Nanobody design against the bacterial nitrogen regulatory protein P-II

The target was bacterial nitrogen regulatory protein P-II: MFLIQAIIRPEKMAEVTDALAEADIQALTKVPVIGRGRQSGLKVGDICYKELPKEMIMTVVEDYMKDDAVQTIIKTARVGEGNRGDGRVFVIPVAESYNIRTGEQDDE

The starting nanobody, numbered sequentially along its chain, was: QVQLQESGGGLVQAGGSLRLSCVASGRDSNLPGMVWFRQAPGKERKFVAAIGSGRTRYAESVKGRFTISRDNAKNTVHLQMNSLKPEDTAVYYCHSYDGLYGDRYWGKGTQVTVSS

This is the structural model for those sequences.
Amino acid sequence: MFLIQAIIRPEKMAEVTDALAEADIQALTKVPVIGRGRQSGLKVGDICYKELPKEMIMTVVEDYMKDDAVQTIIKTARVGEGNRGDGRVFVIPVAESYNIRTGEQDDE
Amino acid sequence: QVQLQESGGGLVQAGGSLRLSCVASGRDSNLPGMVWFRQAPGKERKFVAAIGSGRTRYAESVKGRFTISRDNAKNTVHLQMNSLKPEDTAVYYCHSYDGLYGDRYWGKGTQVTVSS
């Protein structure tokens, strides 16, 4: 079981979530975040915005779905054939998972 | 609560065929996806095939031999297993997982035995 954590451009959120649903990944959590890279950020007039709004997607997939999840996010989150600032996908192994309603561990 | 029940297991000679069925019943039994896993003696449970809203997925070891299909009117998923091999011998489990916020359901399993 993997936690898929993706940080993406806010304007790509709808396209990414629609593509994930089409790939049978409907349950997810969206978290608005603020990202800072090593570059100068966005200049608007005399102001340089070094911290930019991003969106974080969190979903949990079983092992057989992991490659589909990662590729779906990459293909839909990129601008054109890929640009700096398109984001990143983390694949995090889940050691333990518990259903809050039942109190049961998911592996059982 | 959802209950998953497998059927169609048995003993078959190598090269033969079996058709497994998984029936979902209970409250909210219209699950978005159904998965077949198998567990050989002394081995970990392994992915076999999955069917979602419009996609099918297969483990490499069963591609071209196994076909998963769905009958939504009966809340039933089928696994057609052709060209069976002794290596396909396992307990076959029906499974459903509704993602981050959903519950996980497992059937009790059905034994498939492929003799030489």

All structures and changes in binding described here came from computation, not from experiment.

The variant L100→N/G102→D, in the nanobody's CDR3, ranked worse than the starting design. Leucine had rested against the target's A27, L28 and V60, whereas asparagine kept no stable contact. D102 gained a backbone hydrogen bond to target N99, which the glycine had only brushed. A polar amide may suit that greasy patch poorly, but either replacement could have been responsible. The starting design remained the reference.

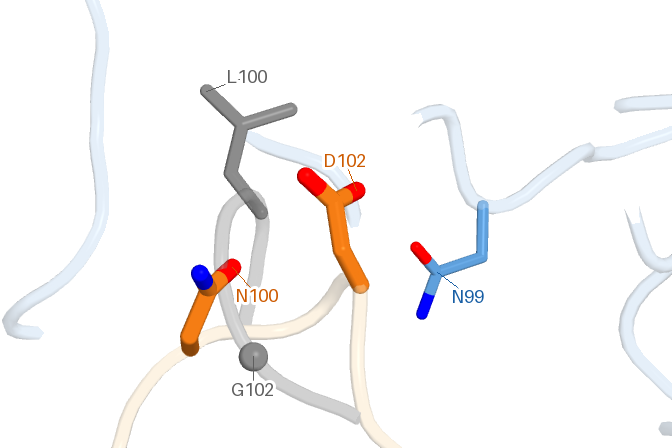
L100→N/G102→D near target N99, with the old binder overlaid on the new pose, old side chains in gray, new ones in orange and target residues in blue. Throughout, dashed lines are the polar contacts of just the one model drawn; the text goes by what most predictions agree on, which may be fewer bonds.

In CDR2, S53→D/R57→S was predicted to diminish binding greatly, and the variant could not be placed reliably on the target. S53 had hydrogen-bonded to target D24. R57 had formed salt bridges with D24 and D68, bonded to the backbone of A23 and lain against Y64 and M65. Removing a positive charge and adding a negative one beside these aspartates was probably unfavorable on both counts.

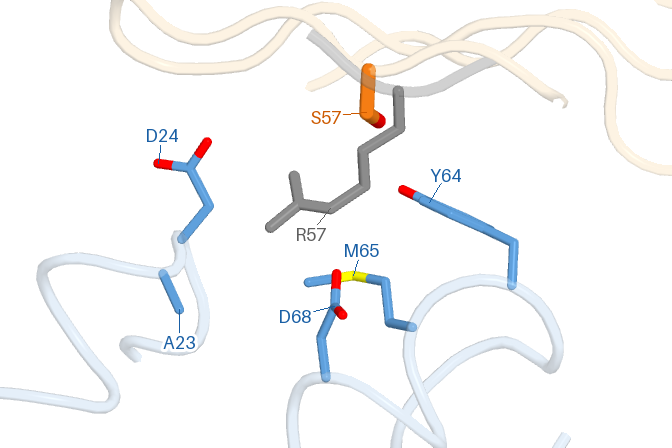
R57→S with target A23, D24, Y64, M65 and D68.

With L100→A/Y101→S in CDR3, predicted affinity stayed about level. Alanine only grazed target A27, and serine lost the tyrosine's hydrogen bond to T29. Meanwhile, the binder's Y97 and R104 gained packing against target M1, which may have compensated. Neither large side chain appeared essential here, but the reference was kept.

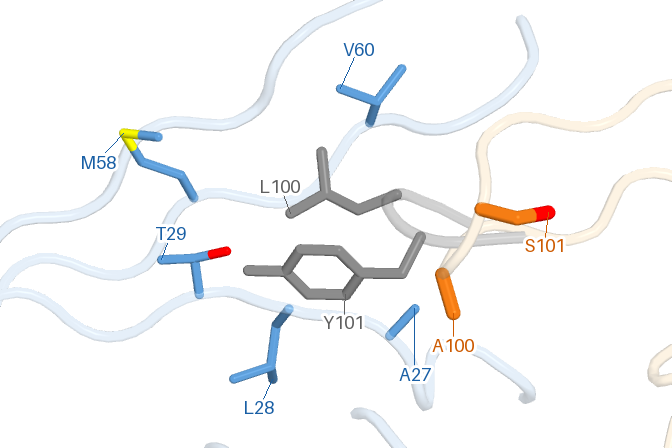
L100→A/Y101→S with target A27, L28, T29, M58 and V60.

G54→T in CDR2, paired with Y97→W in CDR3, scored above the reference. Glycine had hardly reached target D24, while threonine hydrogen-bonded to both D24 and the backbone of E22. Tryptophan gave up the tyrosine's bond to the V60 backbone but covered M1 and V61 as well as V60 and E62. Added polar contacts and a broader ring could each have helped. Both replacements were carried forward in the new reference.

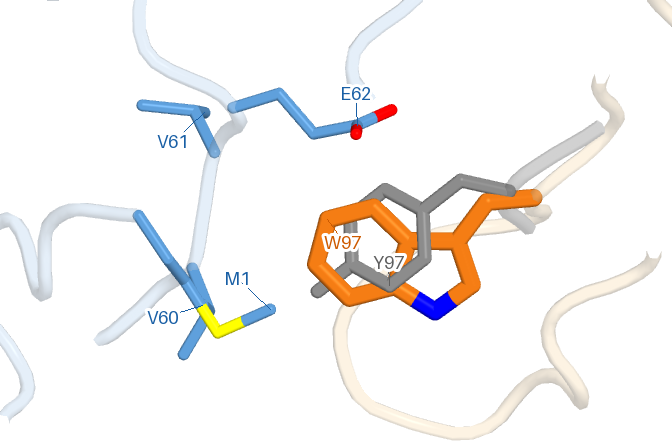
Y97→W with target M1, V60, V61 and E62.

Predicted binding was weaker for W97→Y/D103→T in CDR3. The restored tyrosine packed only against target E62, leaving M1, V60 and V61. Threonine preserved the hydrogen bond to target N99 but, being neutral, lost the salt bridge with target R101. Elsewhere, the binder's R55 and H95 gained contacts and S53 lost a bond to D24. Reduced ring coverage and the missing charge pair were both plausible costs.

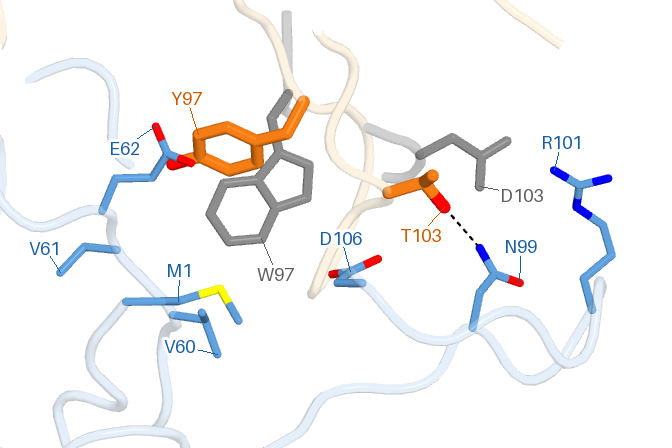
W97→Y/D103→T with target M1, V60, V61, E62, N99, R101 and D106.

R57→E/Y101→F ranked far worse than the reference and gave no trustworthy model of the complex. Glutamate put a negative charge where arginine had paired with target D24 and D68, and phenylalanine lacked the hydroxyl for a bond to T29. Since that bond had been lost earlier at no net cost, the charge reversal was the likelier cause.

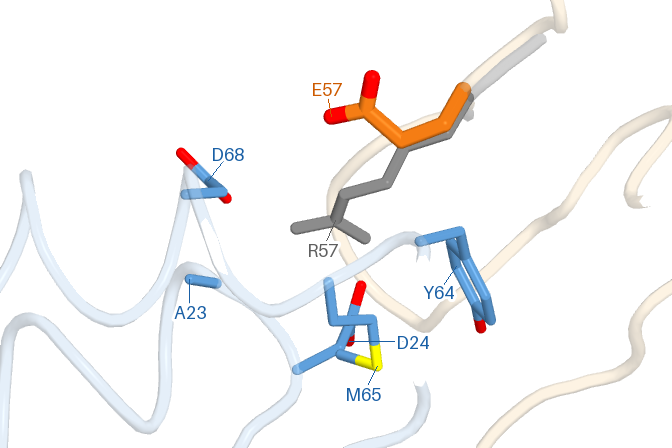
R57→E with target A23, D24, Y64, M65 and D68.

Predicted affinity decreased with W97→D/Y101→F. Aspartate abandoned the tryptophan's packing on target M1, V60 and V61 and brought its negative charge close to E62, a pairing expected to repel. F101 only skimmed A27, L28 and T29. This variant did retain a modelled pose, which suggested that phenylalanine alone had not caused the preceding collapse.

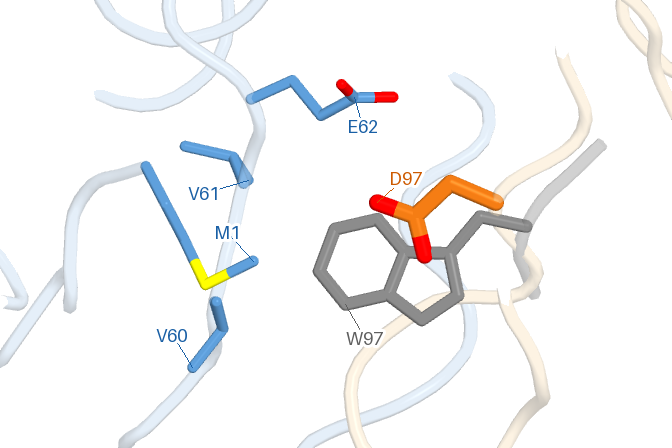
W97→D with target M1, V60, V61 and E62.

R57→H/G99→A scored far below the reference, with no dependable pose. Histidine is shorter than arginine and mostly neutral, so it probably could not bridge target D24 and D68. The binder's G99 had only lightly touched A27 and V60, although adding a methyl group there might also have strained CDR3.

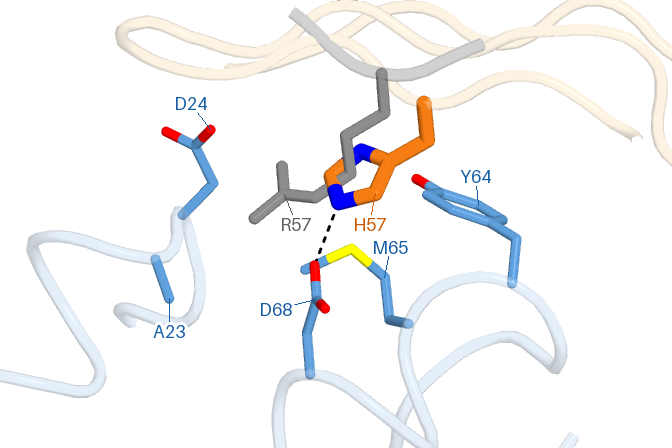
R57→H with target A23, D24, Y64, M65 and D68.

The CDR2 pair G52→A/T54→H was predicted to boost binding. Alanine packed against target D24, which glycine had scarcely reached. Histidine traded some of the threonine's hydrogen bonds for packing on E22 and D24, while keeping its backbone bond to D24. The binder's S53 also lost a bond to that residue. A closer fit may have outweighed the lost polar contacts, though the replacements were not separated. This variant became the reference.

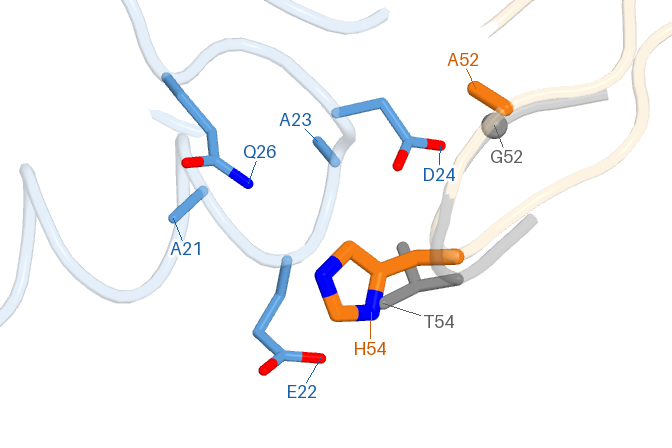
G52→A/T54→H with target A21, E22, A23, D24 and Q26.

In the same loop, A52→V/S53→N ranked much worse, and its position on the target was uncertain. A52 had sat against target D24, and S53 had bonded to it through the backbone. Both replacements added bulk, so crowding was a reasonable guess, although no reliable structure was available to confirm it.

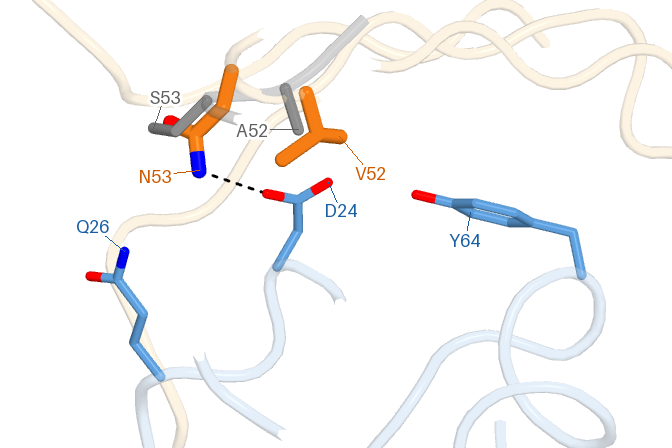
A52→V/S53→N with target D24, Q26 and Y64.

D98→E/L100→I in CDR3 left predicted binding essentially unchanged. Glutamate, like aspartate, merely brushed target A27. Isoleucine kept the contact with V60 but lost A27 and L28, while the binder's W97 picked up packing on M1. This part of the loop seemed tolerant of conservative changes, and the reference stayed as it was.

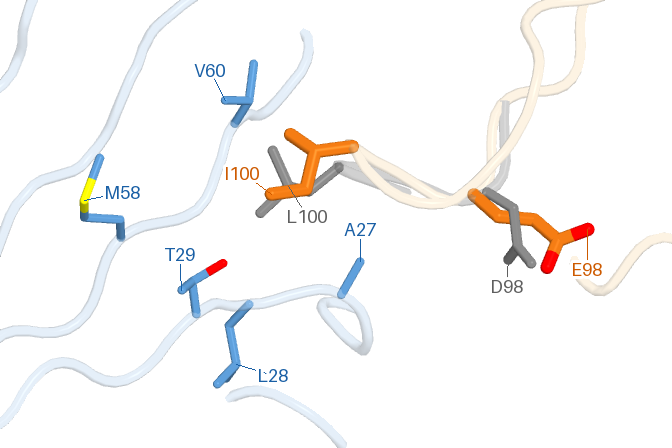
D98→E/L100→I with target A27, L28, T29, M58 and V60.

Predicted affinity fell sharply with A50→P/H54→T in CDR2. Proline lost the alanine's packing on target Y64, and threonine hydrogen-bonded to E22 and D24 in place of the histidine's packing. The binder's R55 lost its backbone bond to D24, and R57 lost both its bond to A23 and its salt bridge with D24, although R104 gained a bond to target D107. Threonine had served in an earlier reference, so distortion of CDR2 by the rigid proline was the stronger suspect.

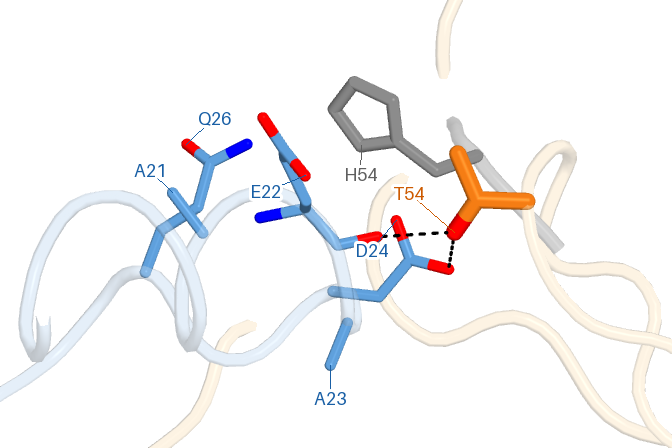
H54→T with target A21, E22, A23, D24 and Q26.

R57→L/D103→Q scored well below the reference and yielded no convincing pose. Leucine could offer a hydrophobic surface to target Y64 and M65, but no charge for D24 and D68. Glutamine likewise could not reproduce the aspartate's salt bridge with target R101. Charge pairing was thus removed from both CDR2 and CDR3, and the cost could not be divided between them.

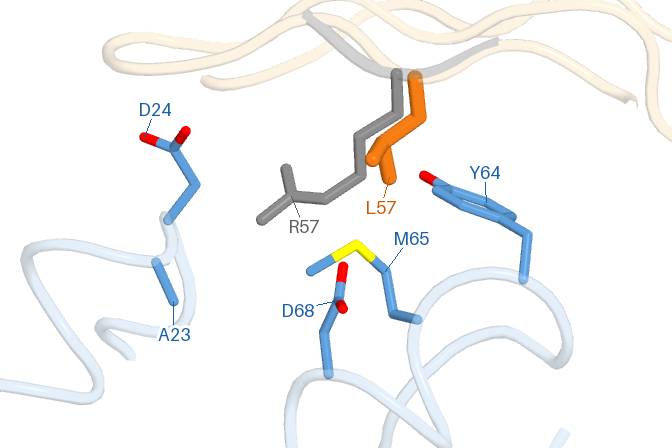
R57→L with target A23, D24, Y64, M65 and D68.

For R55→Y/L100→A, predicted binding was far weaker, and the complex could not be modelled with confidence. R55 had packed on target A23 and hydrogen-bonded to E22 and D24, while L100 had covered A27, L28 and V60. Alanine at position 100 had been tolerated in an earlier background. That pointed tentatively to position 55, where a stiff, neutral ring replaced a flexible, positive side chain beside acidic residues.

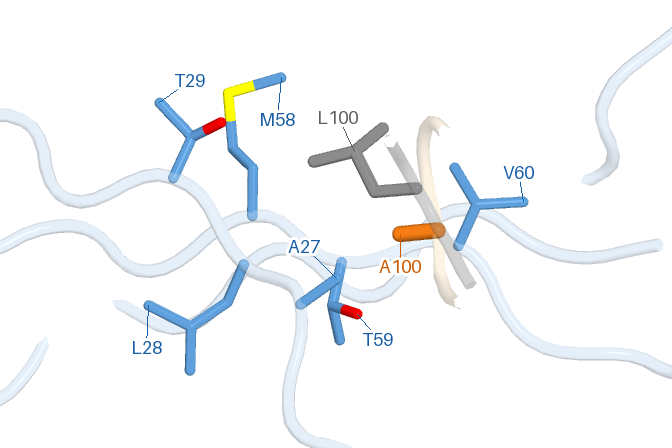
L100→A with target A27, L28, T29, M58, T59 and V60.

R57→F/W97→E was predicted to diminish binding severely, again without a credible pose. Phenylalanine could not supply the arginine's salt bridges to target D24 and D68. Glutamate replaced the ring that had covered V60, V61 and E62, and presumably put like charges together. Either change could have been damaging.

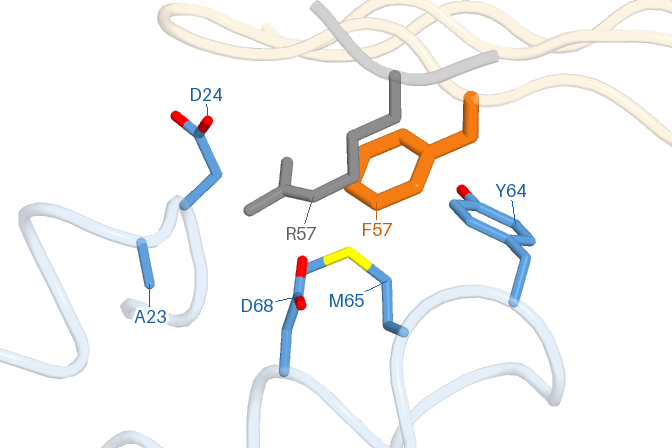
R57→F with target A23, D24, Y64, M65 and D68.

R55→F/W97→F also ranked far worse. F97 packed on target V60, V61 and E62, as tryptophan had. F55, however, left E22, A23 and D24 to lie against M65. The binder's H54 lost its hold on D24 and R57 lost its bond to A23, although S53 regained a bond to D24. With the losses concentrated in CDR2, the aromatic residue at position 55 looked the more likely cause.

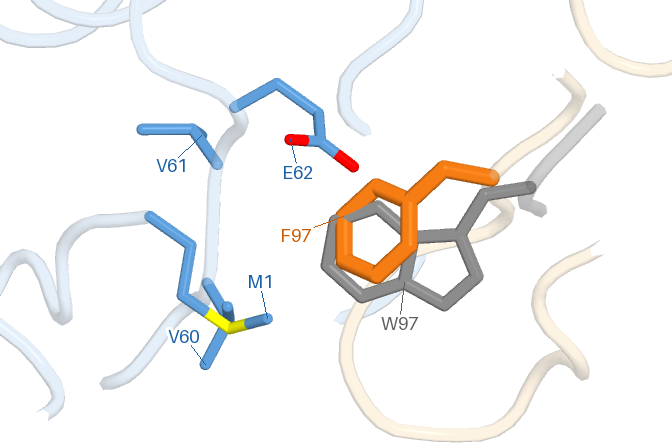
W97→F with target M1, V60, V61 and E62.

Predicted affinity decreased greatly with A50→L/Y101→H, and no reliable pose emerged. A50 had fitted against target Y64, and the binder's Y101 had hydrogen-bonded to T29. Other replacements at position 101 had been compatible with a modelled complex, so the larger leucine may have overfilled the space beside Y64.

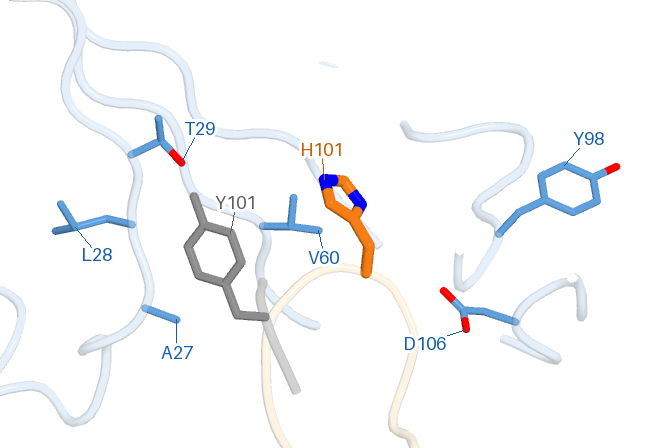
Y101→H, with the variant overlaid on the earlier design's pose, beside target A27, L28, T29, V60, Y98 and D106.

The best design overall carried G52→A/G54→H/Y97→W relative to the start. It ranked far better than the starting nanobody, and its interface was predicted with confidence.

Its sequence was: QVQLQESGGGLVQAGGSLRLSCVASGRDSNLPGMVWFRQAPGKERKFVAAIASHRTRYAESVKGRFTISRDNAKNTVHLQMNSLKPEDTAVYYCHSWDGLYGDRYWGKGTQVTVSS

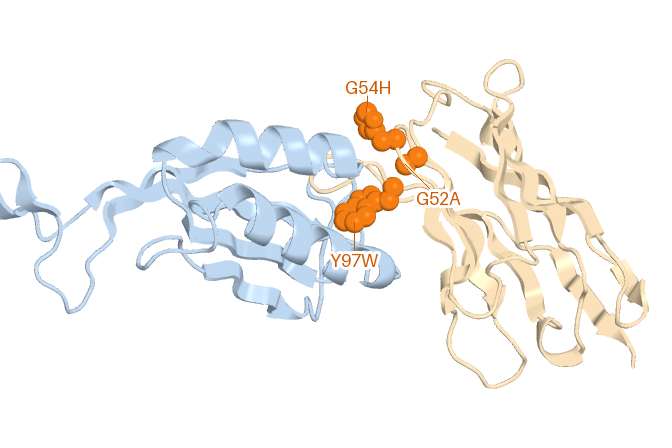
The final complex, with the target in pale blue, the binder in pale orange and side chains that differ from the start as orange spheres.

Taken together, the predictions favored a CDR2 that fitted closely around target D24 and brought positive charge to the acidic surface nearby. The binder's R57 paired with D24 and D68 while lying against Y64 and M65, and R55 held the stretch from E22 to D24. Every variant that replaced either arginine ranked far worse, though each also carried another replacement. Small residues were preferred at binder positions 50, 52 and 53, with histidine at 54 alongside A52. The binder's V35, F47 and A50 supplied a hydrophobic seat for target Y64.

In CDR3, the predictions favored a broad aromatic side chain at position 97, with tryptophan covering target V60, V61 and E62. The binder's H95 and R104 provided polar partners for E62, its acidic D103 paired with target R101, and its framework W106 met target D107. Binder positions 98, 100 and 101 appeared more forgiving, although a nonpolar residue seemed the safer choice at 100. The changes to avoid, according to these models, were negative charge facing target D24, D68 or E62, loss of the binder's salt bridges, aromatic rings at 55, proline or leucine at 50, and added bulk at 52 and 53.